# Mutating a nanobody against a conserved plasmid protein from Treponema primitia

The target, a conserved plasmid protein from Treponema primitia (possibly a single domain of it): MGYEIRFLDSALEDVDSIIVYLSQFYPSTPQKFLDALERCTVNLKNNPVMYALYPDNPAFRRVVLSDYLVFYKVDEEKSLVEIYRILHGSRNLSQNIPEQGSQ

The starting nanobody: QVQLQESGGGLVQAGGSLRLSCAASGGPGYLKLMAWFRQAPGKAREFAAGIDLTDGTTDYEDSVKGRFTISRDNAKNTMYLQMNSLKPEDTAVYYCAASKIRVSGTISSEGDYHYWGKGTQVTVSS

This is the structural model for those sequences.
Amino acid sequence: MGYEIRFLDSALEDVDSIIVYLSQFYPSTPQKFLDALERCTVNLKNNPVMYALYPDNPAFRRVVLSDYLVFYKVDEEKSLVEIYRILHGSRNLSQNIPEQGSQ
Amino acid sequence: QVQLQESGGGLVQAGGSLRLSCAASGGPGYLKLMAWFRQAPGKAREFAAGIDLTDGTTDYEDSVKGRFTISRDNAKNTMYLQMNSLKPEDTAVYYCAASKIRVSGTISSEGDYHYWGKGTQVTVSS
Repeated sequence: MGYEIRFLDSALEDVDSIIVYLSQFYPSTPQKFLDALERCTVNLKNNPVMYALYPDNPAFRRVVLSDYLVFYKVDEEKSLVEIYRILHGSRNLSQNIPEQGSQ
Repeated sequence: QVQLQESGGGLVQAGGSLRLSCAASGGPGYLKLMAWFRQAPGKAREFAAGIDLTDGTTDYEDSVKGRFTISRDNAKNTMYLQMNSLKPEDTAVYYCAASKIRVSGTISSEGDYHYWGKGTQVTVSS
């Protein structure tokens, strides 16, 4: 019995934007990204704490997926992994990730 | 953004047939899974039939096996559900669903589907 994986709408929008961008290259490039993301979700179902806490905002954990970073949270009570964003590693991450404890 | 539009629903007598269609638009490239889910009055939405678009593998909920057939036309980005030998128990809103990745190990997991149509009503009278 593994965790459920939920992509937030923001993460799904990120996926769609990444595919549009990668479609400018070889036809296999968007598919390679999707295959990698799929393997990432399998890993998260089996071990949701497999990847390190994000130092700049430890409410999130971070997976390195080629040139992209997958940001997620684990809800242990619900056995749920929520994927919040998938961002290119060169982007300004502080502007694109919800801050913990916005007060 | 992928958009899904169902059609082909309606009223049919028990023992009859209907063919549902689901047209994908708005950048339907790289879809991996497509499926039909259904929700009968007062019940949770349940898987009916699905297809992995990368290898053609299909799966069916036990109560529809042998009566329902899922198929696709990649040239038109359209998935079909041929429903034969319909029973009153098949009365439901039928939803088309799709995803670009497989999150679970099965085609039947609702959590794998990120894009959803608005549904089409199928009513099977006695």

Residues are numbered sequentially along each chain, not by an antibody scheme. All structures and effects on binding were computed, and none was measured.

The site spanned helices and neighbouring strands of the target. From the nanobody's CDR1, Tyr30 lay against target Ile19, Pro30, Gln31 and Leu34, while Lys32 paired with Glu38. From CDR3, Lys100 and Tyr115 met target Asp16, and Ile101, Val103 and His114 covered a hydrophobic stretch including Ile5, Phe7 and Leu12. Each mutant was built on the current lead, initially this starting design, and compared with it.

## Lys32 to Asp and His114 to Gln

This mutant was predicted to be a far worse binder than the current lead. No reliable pose emerged. Lys32 had formed a salt bridge with target Glu38, which aspartate would probably repel, and His114 had rested on target Phe7 and Leu12. Either mutation could have been responsible.

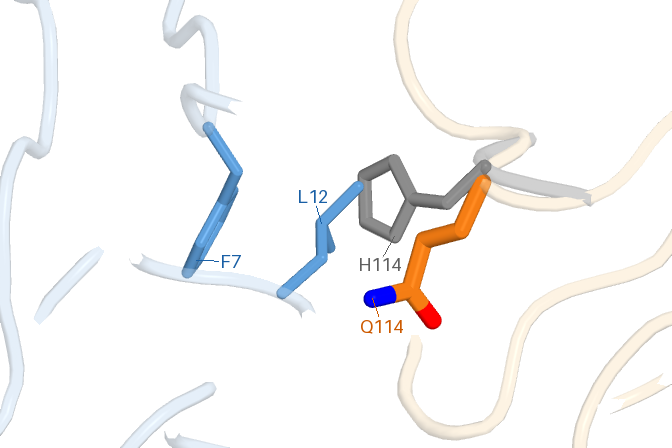
His114 to Gln, laid onto the earlier design's pose near target Phe7 and Leu12, with the old side chain gray, the new one orange and target residues blue. The close-ups each come from a single predicted structure, whose polar contacts are dashed; the text follows the consensus of the predictions, so the two can differ.

## Arg102 to Leu

For this CDR3 mutation, predicted binding was lower. Arginine had only grazed target Glu38 and Thr41, and leucine grazed Glu38 alone. The binder's Lys32 also lost its salt bridge to Glu38, so the cost may have been indirect.

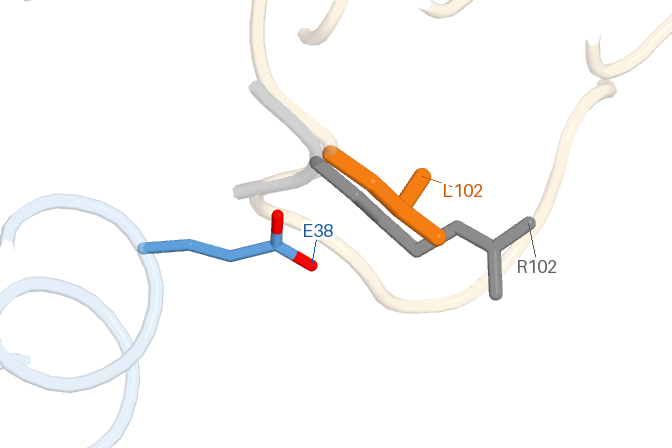
Arg102 to Leu beside target Glu38.

## Ser104 to Glu

Swapped into the current lead, this CDR3 mutation impaired modelled binding. Serine had made no lasting contact, whereas glutamate paired with target Lys45. The binder's Lys32 and Arg102 also gained salt bridges, but its Ile101 came off target Leu34. The new charge pairs may not have repaid that lost packing.

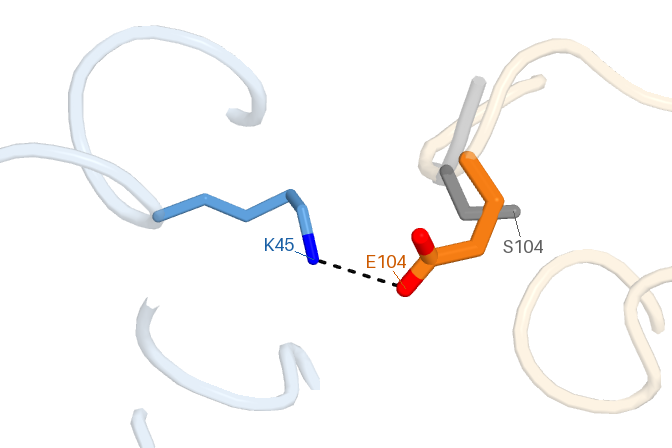
Ser104 to Glu beside target Lys45.

## Lys100 to Tyr and Glu110 to Pro

This mutant was computed to be a better binder and became the current lead. Tyr100 gave up lysine's salt bridge with target Asp16, kept the packing on Ile19 and Leu34, and added Val15. A broad ring plausibly suited this hydrophobic surface. CDR3 position 110 had no stable contact before or after, though proline may have helped by stiffening the loop.

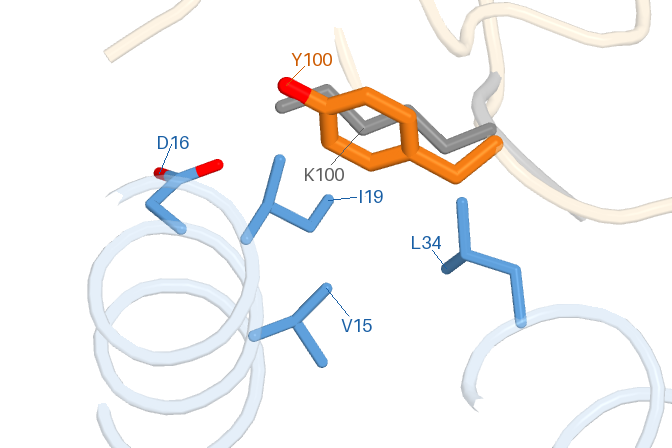
Lys100 to Tyr among target Val15, Asp16, Ile19 and Leu34.

## Ile101 to Lys

With lysine here, expected binding was far lower, and the complex could not be modelled with confidence. Isoleucine had packed against target Phe7, Leu34 and Glu38. Even with an acid nearby, burying a charge against the two hydrophobic residues was probably too costly.

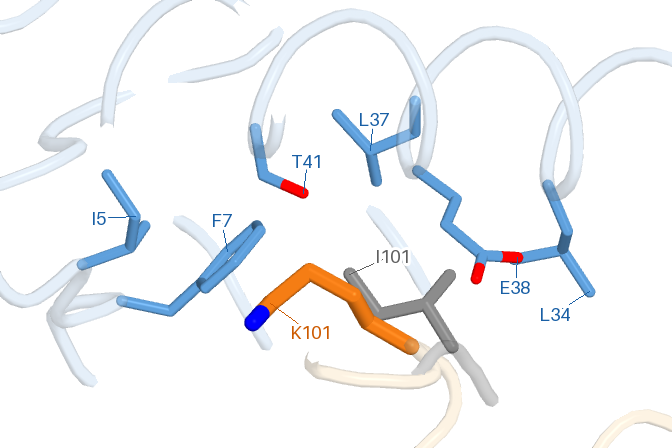
Ile101 to Lys among target Ile5, Phe7, Leu34, Leu37, Glu38 and Thr41.

## Tyr30 to Asp and Tyr100 to Phe

Together, these mutations severely impaired predicted binding and left no dependable pose. Tyr30 had covered target Ile19, Pro30, Gln31 and Leu34 and hydrogen-bonded to the Pro27 backbone. A short acid there seemed more disruptive than removing the hydroxyl from Tyr100, but the pair could not be separated.

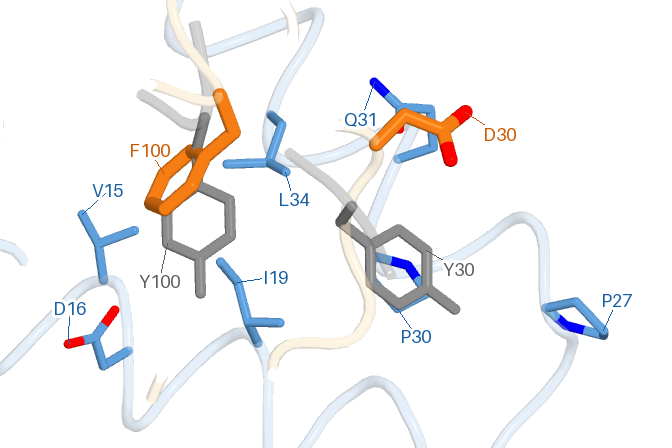
Tyr30 to Asp and Tyr100 to Phe near target Val15, Asp16, Ile19, Pro27, Pro30, Gln31 and Leu34.

## Ser104 to Glu with Tyr100 and Pro110 present

In this background, the mutant was predicted to bind about as well as the current lead and was not kept. Glutamate again paired with target Lys45, this time without displacing the binder's Ile101. An exposed salt bridge may barely repay the cost of stripping water from its charges.

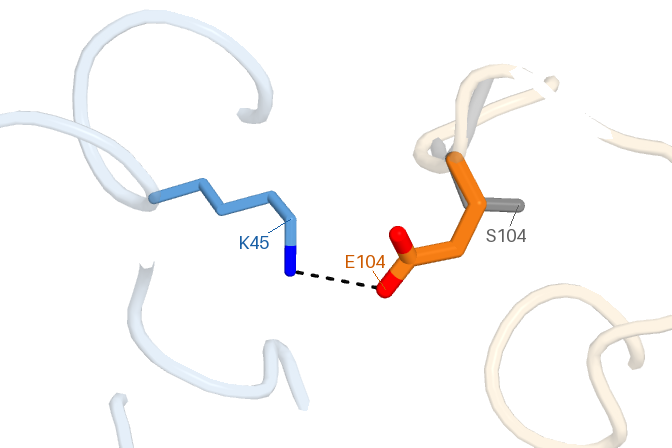
Ser104 to Glu next to target Lys45.

## Tyr30 to Gly

For the glycine mutant, computed binding was lower. The ring's broad packing and its hydrogen bond to the target's Pro27 backbone gave way to a faint touch on Leu34. This single mutation showed that the tyrosine contributed, probably through those contacts.

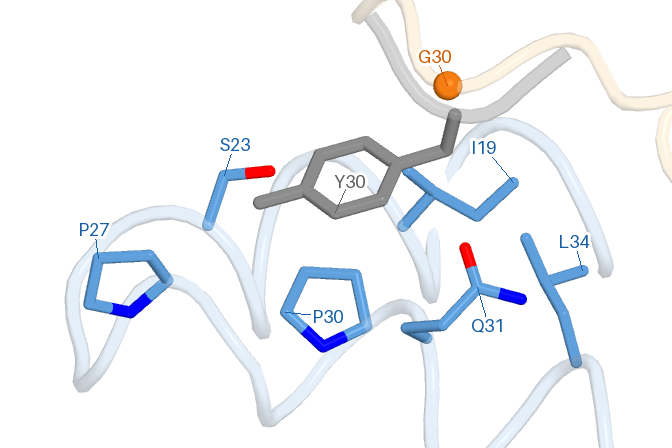
Tyr30 to Gly near target Ile19, Ser23, Pro27, Pro30, Gln31 and Leu34.

## Gly27 to Met and Gly111 to Arg

Introduced together, these mutations boosted modelled binding, and both were carried forward. Neither glycine had held a steady contact. Met27 in CDR1 now packed on target Ile19, while Arg111 in CDR3 lay against Glu4 and formed a salt bridge with it, despite the like charge of target Arg6 nearby. Either could have helped by widening the interface.

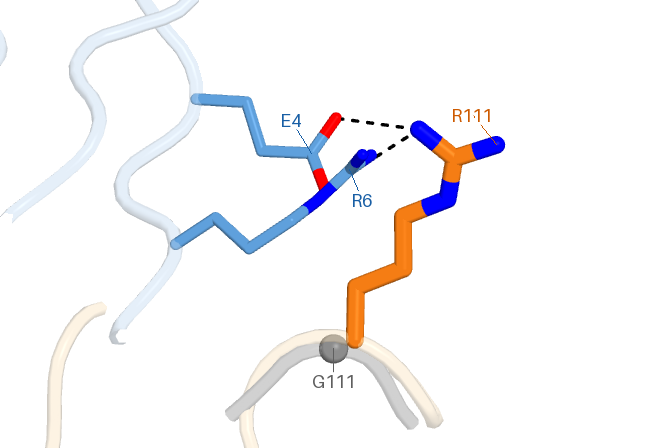
Gly111 to Arg beside target Glu4 and Arg6.

## Val103 to Met

This mutant was predicted to be a better binder and took over as the current lead. Valine had reached only target Ile5. Methionine also packed on Phe7 and Thr41, and a backbone hydrogen bond formed with Lys45. The longer, flexible side chain apparently filled space between strand and helix.

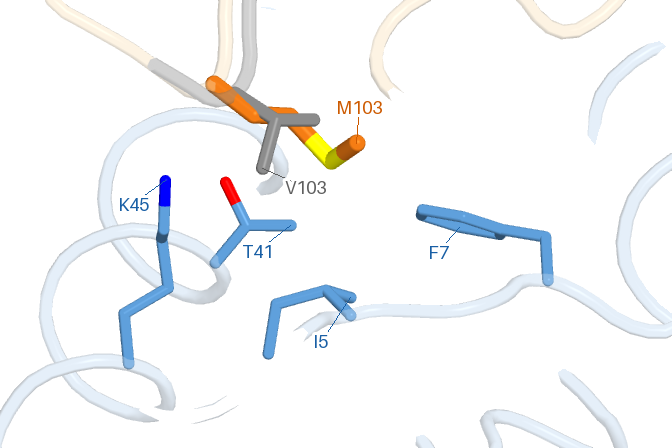
Val103 to Met among target Ile5, Phe7, Thr41 and Lys45.

## Tyr100 to Met and Tyr115 to Phe

For this pair, expected binding was much lower. Met100 kept target Leu34 but missed Val15 and Ile19, and Phe115 lacked the hydroxyl that had bonded to Asp16. The binder's Ile101 also left Leu34, and its framework Gln1 left Asp16. Salt bridges gained by its Lys32 and Arg102 did not compensate.

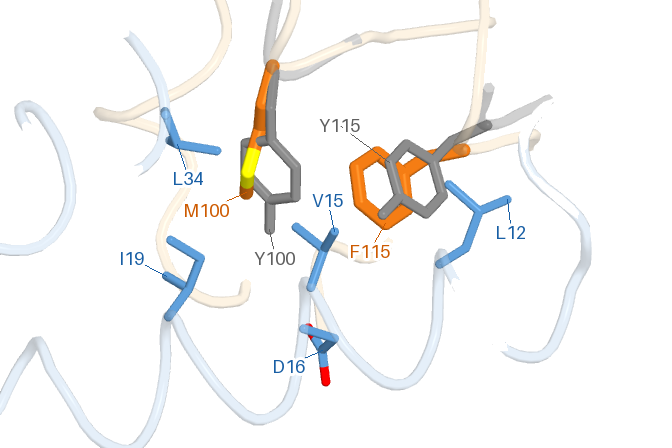
Tyr100 to Met and Tyr115 to Phe near target Leu12, Val15, Asp16, Ile19 and Leu34.

## Tyr100 to Thr

Placed in the current lead, threonine sharply impaired predicted binding. It touched target Leu34 but no longer Val15 or Ile19, probably because it was too short to span the patch. Contacts gained by the binder's Tyr30, Lys32 and Arg102 did not rescue it.

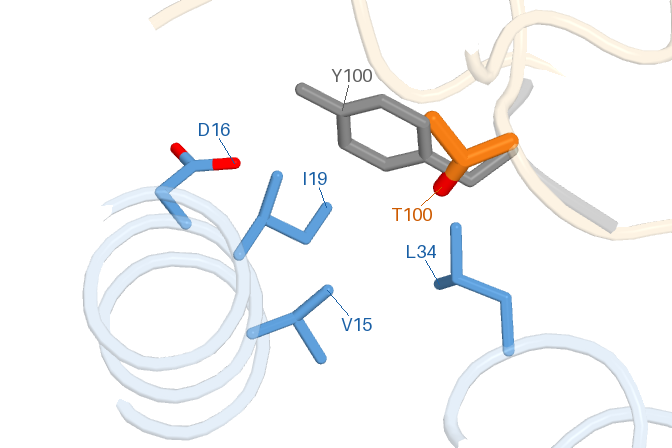
Tyr100 to Thr among target Val15, Asp16, Ile19 and Leu34.

## Tyr30 to Arg and Tyr115 to Asn

This mutant was computed to be a far worse binder, and it found no convincing pose. Arginine would bring a charge to the hydrophobic surface around target Ile19 and Leu34, and asparagine might fall short of Asp16. Their separate costs remained unknown.

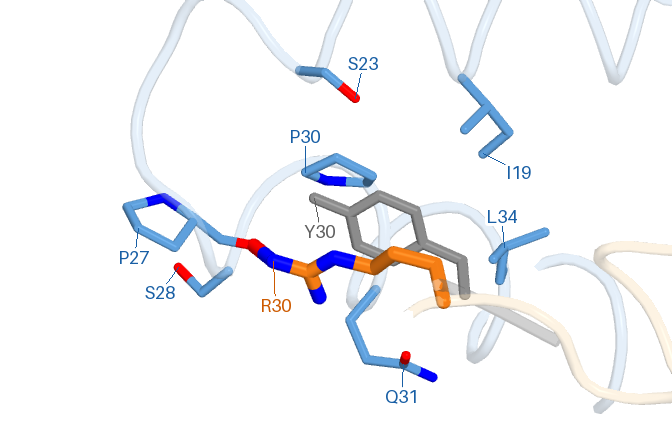
Tyr30 to Arg near target Ile19, Ser23, Pro27, Ser28, Pro30, Gln31 and Leu34.

## Arg111 to Leu

With leucine here, predicted binding held roughly steady, and the current lead kept arginine. Leucine still packed on target Glu4 but could not form the salt bridge. That suggested the charge pair was dispensable, and that any benefit from this position came from covering surface.

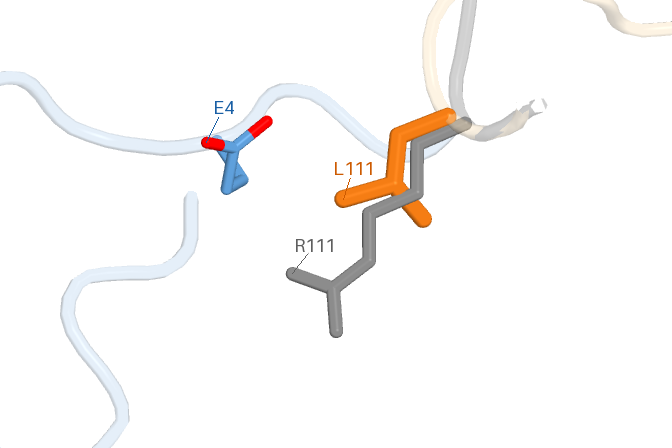
Arg111 to Leu beside target Glu4.

## Ser104 to Phe

Swapped in, phenylalanine impaired modelled binding. Serine had only brushed target Lys45, while the ring packed on Glu4, Ile5 and Lys45, and the binder's Lys32 and Arg102 gained salt bridges. These added contacts did not explain the decline.

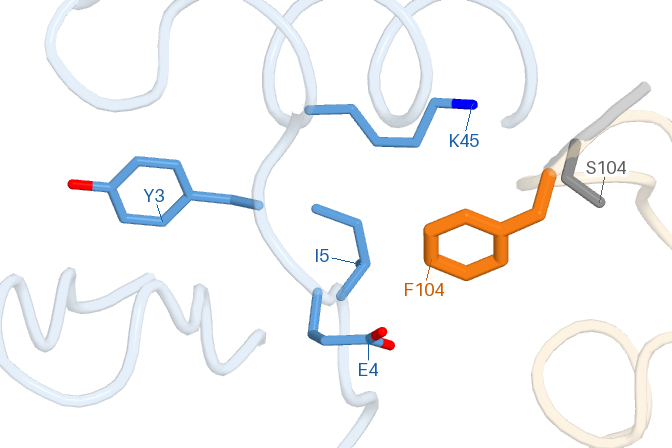
Ser104 to Phe near target Tyr3, Glu4, Ile5 and Lys45.

## Tyr100 to Met

This single mutant was expected to be a far worse binder than the current lead. Methionine again held only target Leu34, losing Val15 and Ile19 even with the binder's Tyr115 intact. This mutation could therefore account for the earlier double mutant's decline, and hydrophobicity alone was apparently not enough here.

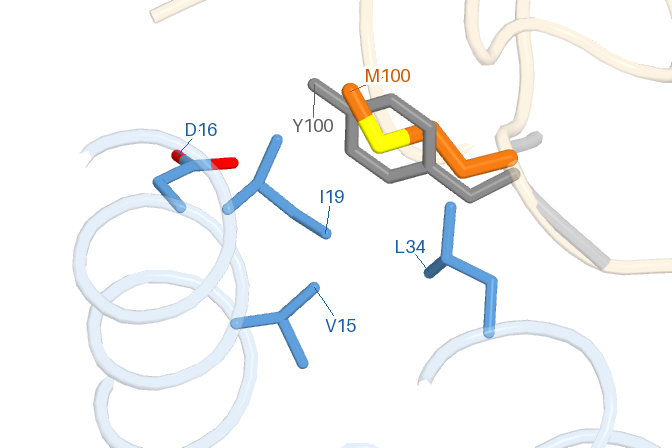
Tyr100 to Met among target Val15, Asp16, Ile19 and Leu34.

## Tyr30 to Phe and Tyr115 to Arg

For these mutations, computed binding was far lower. Phe30 kept the packing on target Ile19, Pro30 and Leu34 but lost the hydrogen bond to Pro27. Arg115 replaced a hydrogen bond to target Asp16 with a salt bridge. Meanwhile, the binder's Ile101, Met103 and His114 came off Leu34, Thr41 and Phe7, respectively, suggesting that one or both mutations had unseated CDR3.

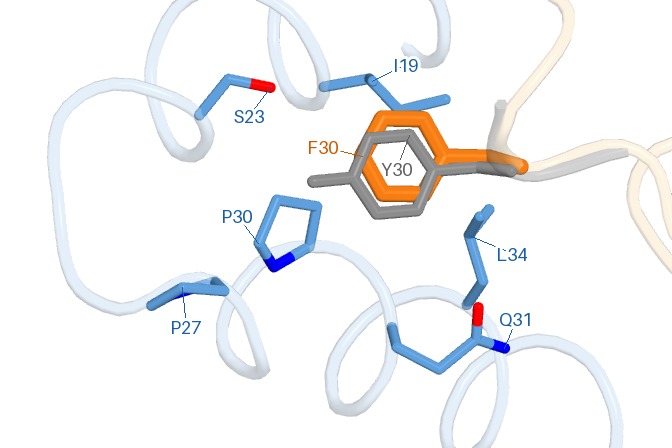
Tyr30 to Phe near target Ile19, Ser23, Pro27, Pro30, Gln31 and Leu34.

## Tyr30 to Arg and Arg102 to Glu

Combined in the current lead, these mutations greatly impaired predicted binding, and no trustworthy pose remained. Besides removing the Tyr30 ring, they put an acid beside target Glu38, with which Arg102 had made a backbone hydrogen bond. Lost packing and charge repulsion were both plausible causes.

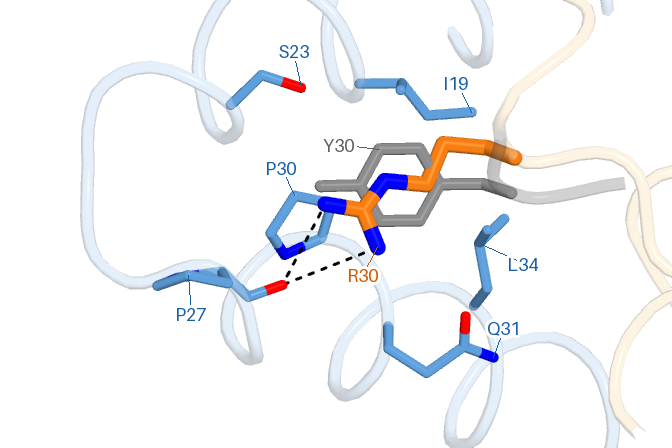
Tyr30 to Arg beside target Ile19, Ser23, Pro27, Pro30, Gln31 and Leu34.

## Tyr100 to Val

The valine mutant was modelled as a much worse binder. Like threonine and methionine, it retained target Leu34 but lost Val15 and Ile19, pointing again to poor coverage of this patch. Extra salt bridges from the binder's Lys32 and Arg102 did not offset the loss.

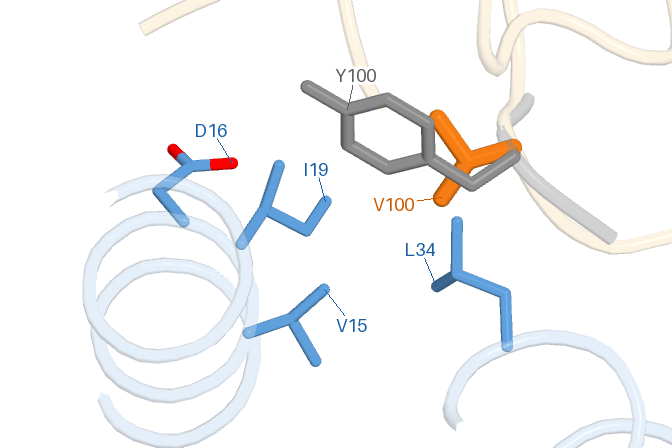
Tyr100 to Val among target Val15, Asp16, Ile19 and Leu34.

## The resulting design

The best design overall: QVQLQESGGGLVQAGGSLRLSCAASGMPGYLKLMAWFRQAPGKAREFAAGIDLTDGTTDYEDSVKGRFTISRDNAKNTMYLQMNSLKPEDTAVYYCAASYIRMSGTISSPRDYHYWGKGTQVTVSS

It carried Gly27 to Met, Lys100 to Tyr, Val103 to Met, Glu110 to Pro and Gly111 to Arg. Its interface was modelled with confidence, and it was predicted to bind far better than the starting nanobody.

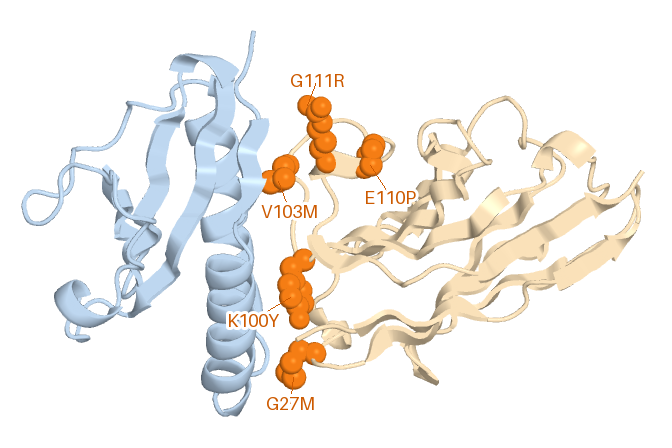
The whole final complex, with the target pale blue, the binder pale orange and side chains that differ from the start as orange spheres.

## What this target wants from a binder

The predictions favored broad packing on the target's hydrophobic surface. On the helices, that meant binder Tyr100 spanning Val15, Ile19 and Leu34, and Tyr30 covering Ile19, Pro30 and Leu34 while bonding to the Pro27 backbone. Toward the strands, it meant a hydrophobic Ile101 against Phe7 and Leu34, and a long Met103 reaching Ile5, Phe7 and Thr41.

The favored design also placed binder Met27 on target Ile19 and Val20, Lys32 by Glu38, His114 on Phe7 and Leu12, and Tyr115 by Asp16, although none of these was tested alone. Binder position 111 accepted either arginine or leucine against target Glu4.

The predictions disfavored lysine at binder position 101, glycine at 30, leucine at 102, and methionine, threonine or valine at 100. Every mutant with a charge at 30 fared badly too, though each carried a second mutation. Neither glutamate nor phenylalanine improved on Ser104. Above all, extra salt bridges at the rim did not make up for packing lost at the centre.